# Editing a nanobody against Soj

The starting design was a 122-residue nanobody modelled against a largely helical surface of the bacterial sporulation initiation inhibitor protein Soj. All structures and outcomes here were computed rather than measured, and real binding may differ.

Target sequence: MRKIIIANQKGGVGKSTTTLNLGAGLARQGKRVLLVDADPQGHISLSLRISTQDKPTLAELLTQETTIPEDVIQNTYIPGLDLIPSDLSLAVADLKLSTLAAKEFRLRNKLLKLTSSYDYMLVDCPPTFGNLTINAFTTGEEILLPLQLGYLSLEGVNNFLDSVSLVNREVNTVIQHKIDLLGVLVTFYDIRTKLAREIYSSVSQIFQNKLLQTKIPSNIKLNEAQSQGKAIFDYAPTSKGALAYAALTDEIIQQRNHP

Starting nanobody: DVQLVESGGGLVQPGGSLRLSCAASGFTLGMYEAGWFRQAPGKEREFIGAITRSGGDTFYAVSVKGRFTISRDNSKNTLYLQMNSLRPEDTAVYYCAAGTLLSPTAEDYDYWGQGTLVTVSS

Predicted complex (target, then binder):
């Protein structure tokens, strides 16, 4: 099972959109995919219209000793795509994690009990550096970093990568684990602006072979699909957004070059 | 020189089939997303379909879905369009395109062939 963390400390960069539509793209290619909605806002869960009322969620999985992954996994409407959902109770669970034994490894240890077979796990990581993010980094193997081009400083990306290095050095070495940058995904790309091209050139020089070839354009169909509770491939299958996430899916599969 | 060259066009009867090829030279086609477009006389260029860099996924316009198939052979640096159940409305100049964006929009592609004419007529 390939475990990919979708993360950036900056909000609004297309993180949840990417988690949903990459997951849907992988399932569309016949992969078995588990999404983990590790953001207390529950954007993935809301976008897929998964009910958490009177059901255990990621919050219970992380904090309750007897809860196993199969107790919290729900099927989505997309064949081959399942979800560990979240809601606002995850914020309370995040606070409780600080008081629990093995607080950094709760997600990792629970996933060792997973009996269902998946090809991919995608974790939608919150924008903050805290217990949920540390749990994602002790579980996942690769980080996909969505980056919106603009006047914004790359300082936030460097701070994020320093946080990854810190977790690898201070936490992951204890369990002989490591998480690495898979790549940087440019989001909300508008090829027609001179400013976007100039910033892209600078980003390309910094990340070199870690900059993914696929770029996600601005596309209103992505927002419309989310409001309708659908992945882009179901809502607008020939849109720029659908083709871009299909290209991303293809690129991610090829980088692992194994059946 | 970077080139895309289409071939395989010609005259075909309605209901017939035709296979177009697009050979790339001067660059590695497998590093690029690819698509097919067509332009009938007096009309704007129309999106036909697109294929990912590895060939793992394909997309088609509604007007050709089920009749046309896009494939690629990256070891031969070549893109293909298999056209079945051809209709007079399919008469157009057919273009292959390559770029870094997989897109239904012609302006998003960086490299273009010169085109090959397909005529569907009795």
């Amino acid at each position: 099972m390939r475990k990919i963390i979708i993360a950036n400390q900056k909000g609004g960069v297309g993180k949840s959109t990417t988690t949903l539509n990459l997951g849907a793209g992988l399932a569309r290619q016949g992969k078995r995919v588990l999404l983990v909605d590790a953001d207390p806002q529950g954007h993935i869960s809301l976008s897929l219209r998964i009910s958490t009322q009177d059901k255990p969620t990621l919050a219970e999985l992380l904090t309750q000793e007897t809860t196993i992954p199969e107790d919290v996994i729900q099927n989505t409407y997309i064949p081959g795509l399942d979800l560990i959902p979240s809601d606002l109770s995850l914020a309370v669970a995040d606070l409780k994690l600080s008081t629990l034994a093995a607080k950094e490894f709760r997600l990792r240890n629970k996933l060792l009990k997973l009996t269902s077979s998946y090809d991919y796990m995608l974790v939608d990581c919150p924008p903050t550096f805290g217990n949920l993010t540390i749990n994602a980094f002790t579980t996942g193997e690769e980080i996909l970093l969505p980056l919106q081009l603009g006047y914004l400083s790359l300082e936030g990306v460097n701070n994020f990568l320093d946080s990854v290095s810190l977790v690898n050095r201070e936490v992951n070495t204890v369990i002989q684990h490591k998480i690495d940058l898979l790549g940087v995904l440019v989001t909300f790309y508008d090829i027609r602006t001179k400013l976007a091209r100039e910033i892209y050139s600078s980003v390309s020089q910094i990340f070199q072979n870690k900059l993914l070839q696929t770029k996600i354009p601005s596309n209103i169909k992505l927002n419309e699909a989310q409001s309708q509770g659908k992945a882009i491939f179901d809502y607008a299958p020939t849109s720029k957004g659908a083709l871009a996430y299909a290209a991303l899916t293809d690129e991610i599969i090829q980088q692992r070059n194994h059946p | 020189d970077v080139q895309l060259v289409e071939s395989g066009g010609g005259l075909v009867q309605p209901g017939g089939s035709l296979r177009l090829s697009c050979a790339a030279s001067g660059f590695t086609l497998g590093m690029y997303e690819a698509g097919w477009f067509r332009q009938a006389p007096g009309k704007e260029r129309e999106f036909i379909g697109a294929i990912t860099r590895s060939g793992g996924d394909t997309f088609y316009a509604v007007s050709v879905k089920g009749r046309f198939t896009i494939s690629r052979d990256n070891s031969k640096n070549t893109l293909y369009l298999q056209m079945n159940s051809l209709r007079p409305e399919d008469t157009a100049v057919y273009y292959c395109a390559a770029g870094t964006l997989l897109s239904p929009t012609a302006e998003d592609y960086d490299y273009w062939g010169q085109g090959t004419l397909v005529t569907v007529s009795s």

Residues are numbered sequentially along each chain, without an antibody numbering scheme. Of the nanobody's three binding loops, CDR2 lay against the target helices bearing Arg28 and Gln29 and running from Leu243 to Gln254. CDR3 reached the target's Lys215, Lys240, Leu243 and Ala247, while CDR1 made a backbone hydrogen bond from Met31 to the target's Gln213. Each mutant was compared with its parent, the best design up to that point.

## CDR2 and CDR3 along the target helices

The first mutant changed serine 54 to threonine in CDR2. The serine hydrogen-bonded to the target's Asp250 and Gln254 and rested against the latter. Against the parent, this mutant won on predicted affinity. Thr54 gave up the bond to Gln254 but kept those to Asp250 and packed against both residues, so its extra methyl group probably improved the fit. The edit was carried forward.

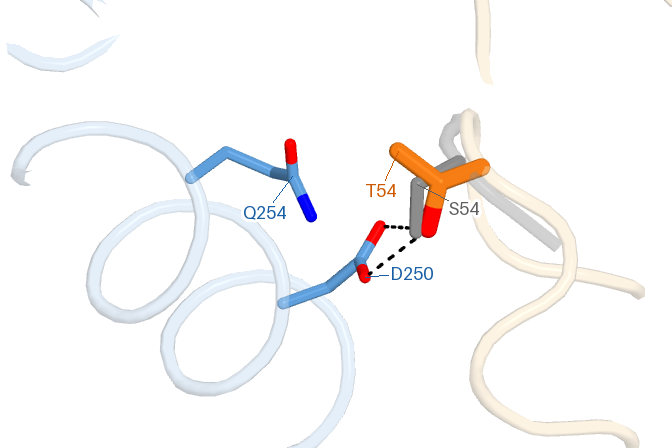
Serine 54 to threonine, with the old side chain in gray, the new one in orange, and the target's Asp250 and Gln254 in blue. The close-ups each come from a single predicted structure, whose polar contacts are dashed; a bond that most other predictions lack is treated as absent in the text.

Next came leucine 102 to phenylalanine in CDR3, where the leucine nestled against the target's Leu243 and Ala247. The prediction was a large regression from the parent. The mutant could not be placed reliably on Soj, which suggested that a rigid aromatic ring was too bulky for this patch of helix.

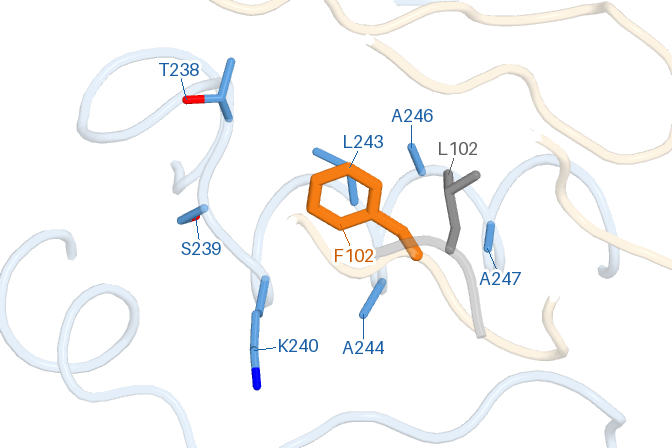
Leucine 102 to phenylalanine, laid onto the parent's pose near the target's Lys240, Leu243 and Ala247.

The binder was then altered by two edits, glycine 56 to threonine and aspartate 108 to alanine. The glycine's backbone hydrogen-bonded to the target's Gln29, and the aspartate formed a salt bridge with the target's Lys240. The modelled grip was greatly loosened, and no dependable binding arrangement emerged. Crowding in CDR2, the missing charge in CDR3, or both could have been responsible.

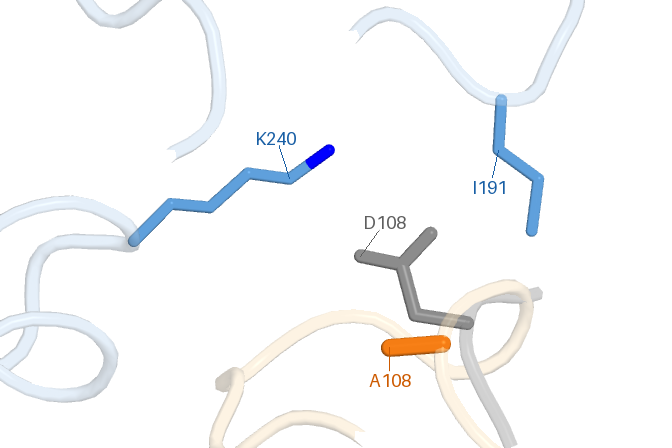
Aspartate 108 to alanine, superimposed on the parent's pose with the target's Ile191 and Lys240.

Another mutant combined glutamate 33 to valine in CDR1 with leucine 102 to phenylalanine. The glutamate only grazed the target's Ala247, whereas the leucine packed against that residue and Leu243. According to the model, the pair sharply decreased binding. Again the complex was uncertain. The phenylalanine had done similar damage alone, and the valine evidently offered no rescue.

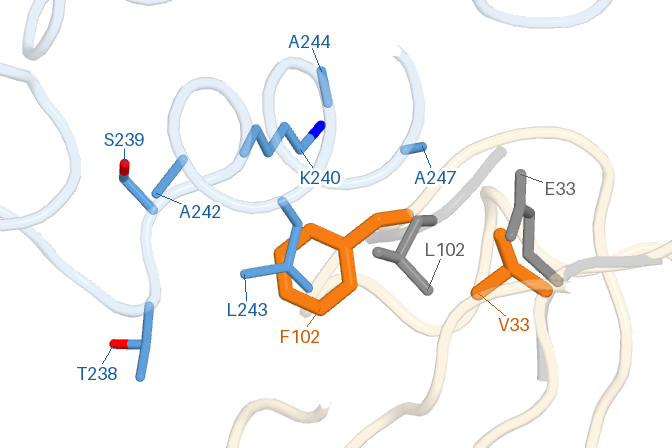
Leucine 102 to phenylalanine and glutamate 33 to valine, overlaid on the parent's pose beside the target's Leu243 and Ala247.

## CDR3 and the target's lysines

Serine 103 to threonine was paired with threonine 105 to glutamate. The serine brushed the target's Lys240 and Leu243, and the original threonine leaned on Lys240. Predicted binding moved in neither direction to any clear degree. Both new residues kept much the same contacts, and Glu105 formed no salt bridge despite lying against a lysine. Neither edit was retained.

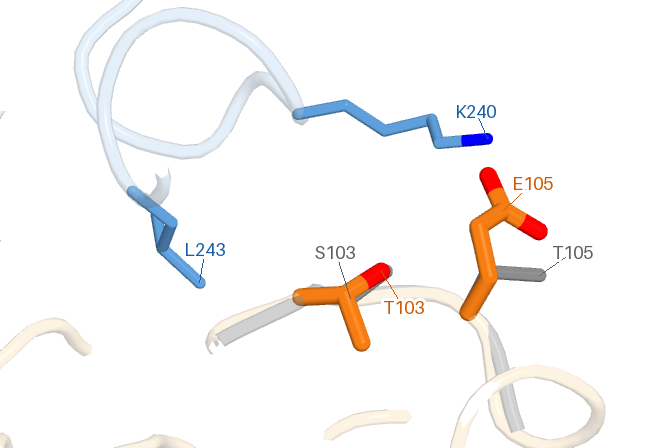
Serine 103 to threonine and threonine 105 to glutamate, with the target's Lys240 and Leu243.

The next edit was leucine 101 to tyrosine, at a position that rested on Lys215 in a target loop. This mutant lost to the parent on predicted affinity. Tyr101 still lay against the lysine, and the binder's Phe47 and Thr52 gained contacts with the target's Thr238 and Ala246, respectively. However, the binder's Gly56 lost its bond to Gln29, so the larger ring may have shifted the nanobody at a cost to CDR2.

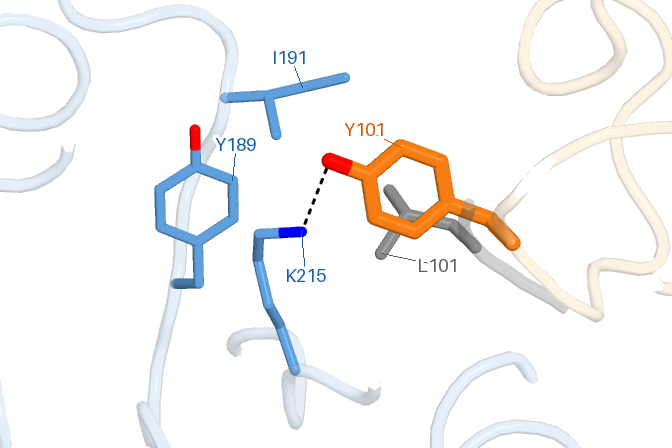
Leucine 101 to tyrosine among the target's Tyr189, Ile191 and Lys215.

Proline 104 to threonine replaced a ring that sat against the target's Ser239 and Lys240. The computed result was a steep step down from the parent, with no trustworthy pose to inspect. Proline restricts the backbone, so a plausible inference was that it held CDR3 in a shape suited to this surface.

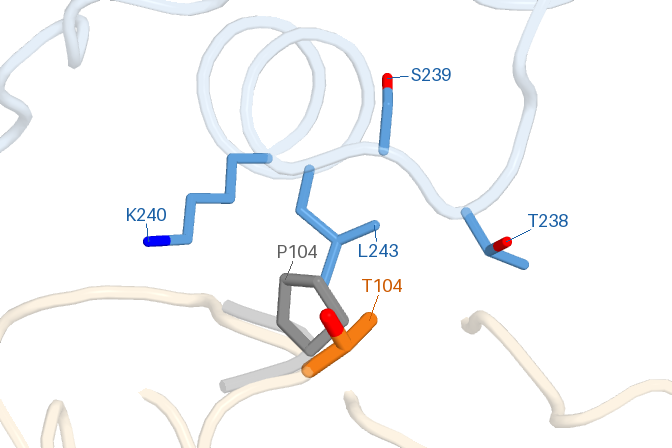
Proline 104 to threonine beside the target's Thr238, Ser239, Lys240 and Leu243.

## Charged residues around the site

Two loops were altered together, by aspartate 57 to phenylalanine and leucine 101 to histidine. The aspartate had a salt bridge to the target's Arg28, and the leucine contacted the target's Lys215. The binder's predicted grip was tightened.

Phe57 spread across the target's Gly25, Gln29, Ala246 and Thr249, while His101 touched the target's Ile191 and hydrogen-bonded to Lys215. The binder's Arg53 and Thr100 gained packing against Glu251 and Gln213, respectively, although its Phe59 drew away from Arg28 and Phe233. Covering small residues on two helices may have been worth more than the salt bridge, but the histidine's share could not be separated. Both edits were carried forward.

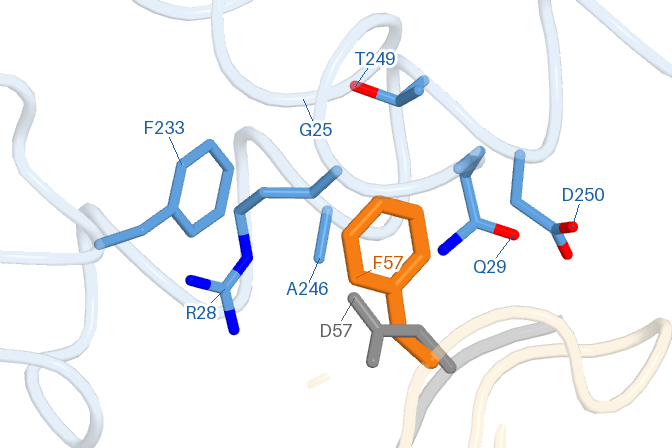
Aspartate 57 to phenylalanine, with the target's Gly25, Arg28, Gln29, Ala246 and Thr249.

Threonine 105 to glutamate was then made alone, where the threonine still leaned on the target's Lys240. According to the model, it increased binding. Glu105 preserved the packing and added a salt bridge to the lysine, the likely source of the gain. The earlier tie had involved both an edit at position 103 and a different parent, either of which might have kept that bridge from forming. Glu105 joined the parent.

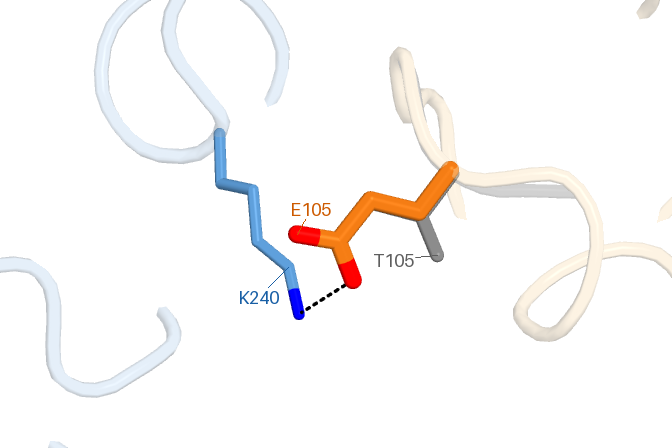
Threonine 105 to glutamate next to the target's Lys240.

## The nonpolar patch and the shape of CDR3

Phenylalanine 59 to threonine removed a CDR2 ring that covered the target's Pro237, Leu243 and Ala246. Expected binding went steeply downward. Thr59 hydrogen-bonded to the backbone of Pro237 but packed only against Leu243. The binder also lost the bond from Gly56 to Gln29 and the contact from Thr100 to Gln213. A new polar bond apparently could not replace broad nonpolar coverage.

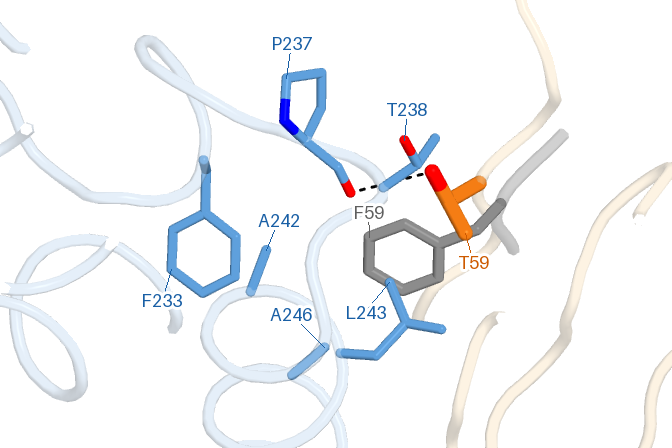
Phenylalanine 59 to threonine, with the target's Pro237, Leu243 and Ala246.

Phenylalanine 59 to methionine put a flexible, nonpolar chain in place of the same ring. Against the parent, it lost heavily on predicted affinity. Met59 reached the target's Pro237 and Leu243 but not Ala246, and the binder's Thr52, Arg53 and Thr100 also shed contacts. Taken with the threonine result, this suggested that the patch needed the ring's breadth and rigidity as well as its hydrophobicity.

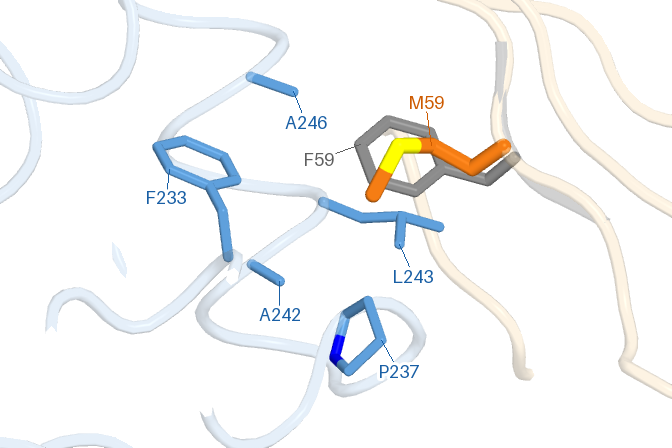
Phenylalanine 59 to methionine, with the target's Phe233, Pro237, Leu243 and Ala246.

Glycine 99 to proline changed a residue near the start of CDR3 that scarcely met the target's Gln213. The prediction was a severe regression. Pro99 made no lasting contact with Soj, while the binder's Thr52 lost its hydrogen bond to Asp250 and its Thr100 left Gln213. Proline probably forced a different backbone shape on the loop.

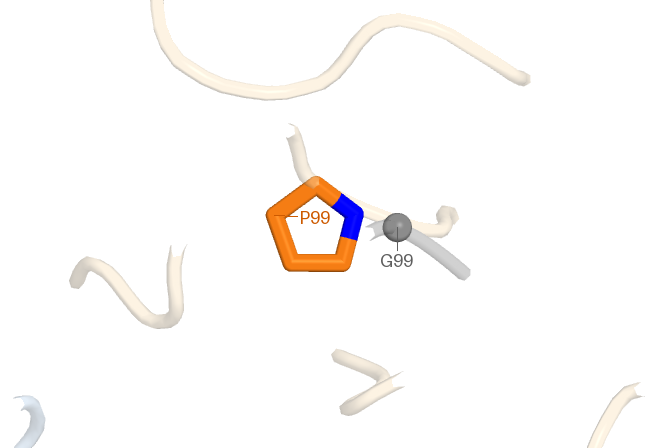
Glycine 99 to proline, with no target residue close enough to be drawn.

The same glycine, at the fringe of the target's Gln213, was next altered by glycine 99 to alanine. The modelled grip was again much looser. Ala99 found no steady partner, and although the binder's Pro104 gained contact with Leu243, its Leu102 slipped off Ala247. Since even a methyl group was costly, the loop likely relied on glycine's small size or unusual backbone freedom. A residue can matter while hardly touching the target.

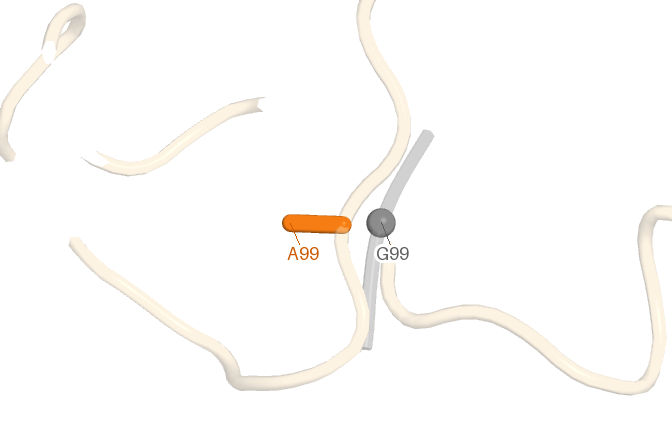
Glycine 99 to alanine, with no target residue within drawing range.

Proline 104 to threonine was made again on the current parent, where the proline still sat against the target's Ser239 and Lys240. The model indicated decreased binding. This time contacts could be read: Thr104 merely skimmed the target's Leu243, and the binder's Glu105 and Asp108 both lost their salt bridges to Lys240. That supported the idea that the proline positioned its acidic neighbours.

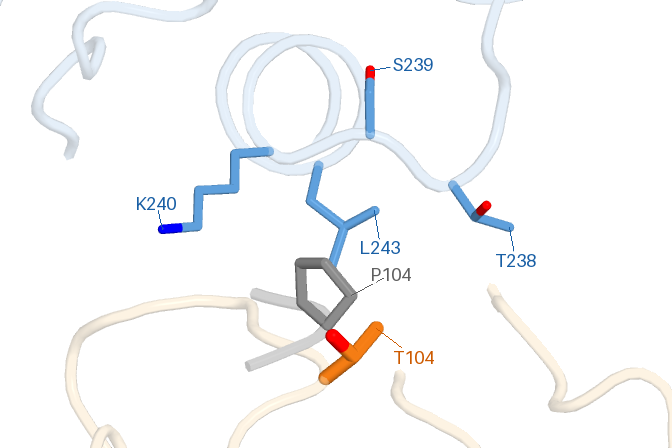
Proline 104 to threonine near the target's Ser239, Lys240 and Leu243.

Leucine 102 to phenylalanine was also repeated, with the leucine still seated on the target's Leu243 and Ala247. Predicted binding fell sharply. The ring kept Leu243 but met Ala246 instead of Ala247. Contacts shifted elsewhere too: the binder's Phe59 moved from Pro237 to Thr238, its Thr52 and Arg53 lost packing, and its Gly30 gained a backbone bond to Gln254. The ring seemed to fit only by disturbing the surrounding interface.

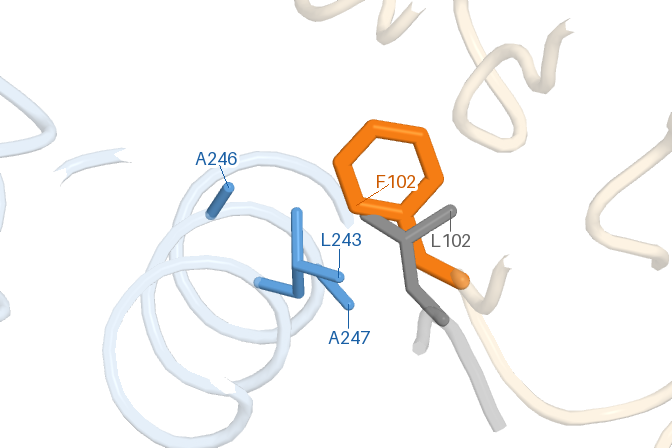
Leucine 102 to phenylalanine against the target's Leu243, Ala246 and Ala247.

## The CDR2 turn between the target's Gln29 and Asp250

Glycine 56 to asparagine added a side chain where only the backbone had bonded to the target's Gln29. The mutant lost to the parent by a wide margin in predicted affinity. Asn56 kept that bond, packed against Gln29 and hydrogen-bonded to the target's Asp250. However, the binder's Arg53 lost its backbone bond to Asp250, and its Thr100 lost Gln213. The local gains did not explain the result, but asparagine may have crowded the turn.

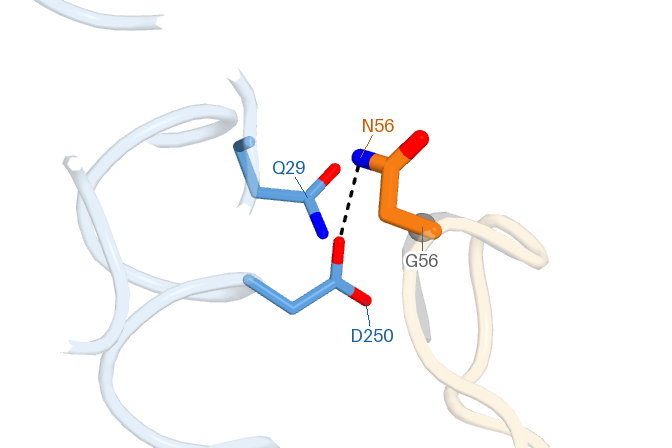
Glycine 56 to asparagine, with the target's Gln29 and Asp250.

Glutamate 33 to asparagine was combined with glycine 56 to serine. The glutamate lightly touched the target's Gln213 and Ala247, and the glycine had its backbone bond to Gln29. The prediction was an improvement on the parent, and both edits were kept.

Asn33 remained peripheral, while Ser56 retained the backbone bond and added a hydrogen bond to the target's Asp250. The binder's Thr52 and Arg53 lost hydrogen bonds to Asp250 and Gln213, respectively. Serine may have been small enough to reach the aspartate without crowding, but removing the charge at position 33 could also have helped, and neither edit was tested alone.

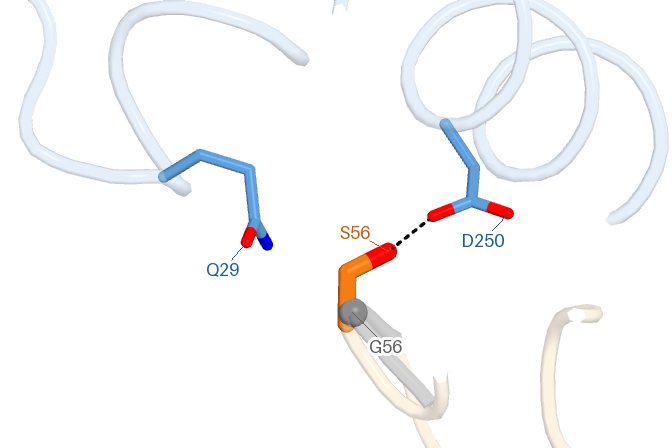
Glycine 56 to serine, with the target's Gln29 and Asp250.

## The interface as a whole

That last mutant was the best overall, with a confidently modelled interface and far better predicted binding than the start. It carried Asn33, Thr54, Ser56, Phe57, His101 and Glu105. In this complex, His101 rested against the target's Tyr189.

Final nanobody: DVQLVESGGGLVQPGGSLRLSCAASGFTLGMYNAGWFRQAPGKEREFIGAITRTGSFTFYAVSVKGRFTISRDNSKNTLYLQMNSLRPEDTAVYYCAAGTHLSPEAEDYDYWGQGTLVTVSS

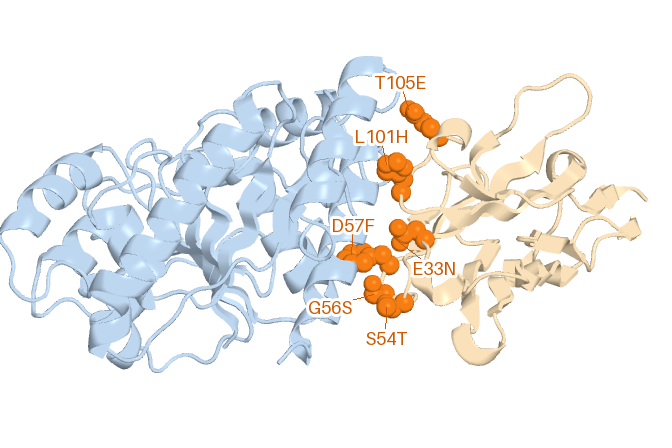
The final complex, with Soj in pale blue, the nanobody in pale orange, and side chains that differ from the start as orange spheres.

The predictions favored a binder that covered Soj's nonpolar patch with closely matched shapes: phenylalanine at 59 over the target's Pro237, Leu243 and Ala246, and leucine at 102 against Leu243 and Ala247. Around that patch, they favored threonine at 54 beside the target's Asp250 and glutamate at 105, joining the binder's Asp108, opposite Lys240. Phenylalanine at 57, histidine at 101, serine at 56 and asparagine at 33 were supported only as members of paired edits.

The predictions also favored keeping the binder's Gly99 and Pro104, probably to preserve the shape of CDR3. The changes to avoid were replacing either of them, removing the ring at 59, and introducing phenylalanine at 102, tyrosine at 101 or asparagine at 56.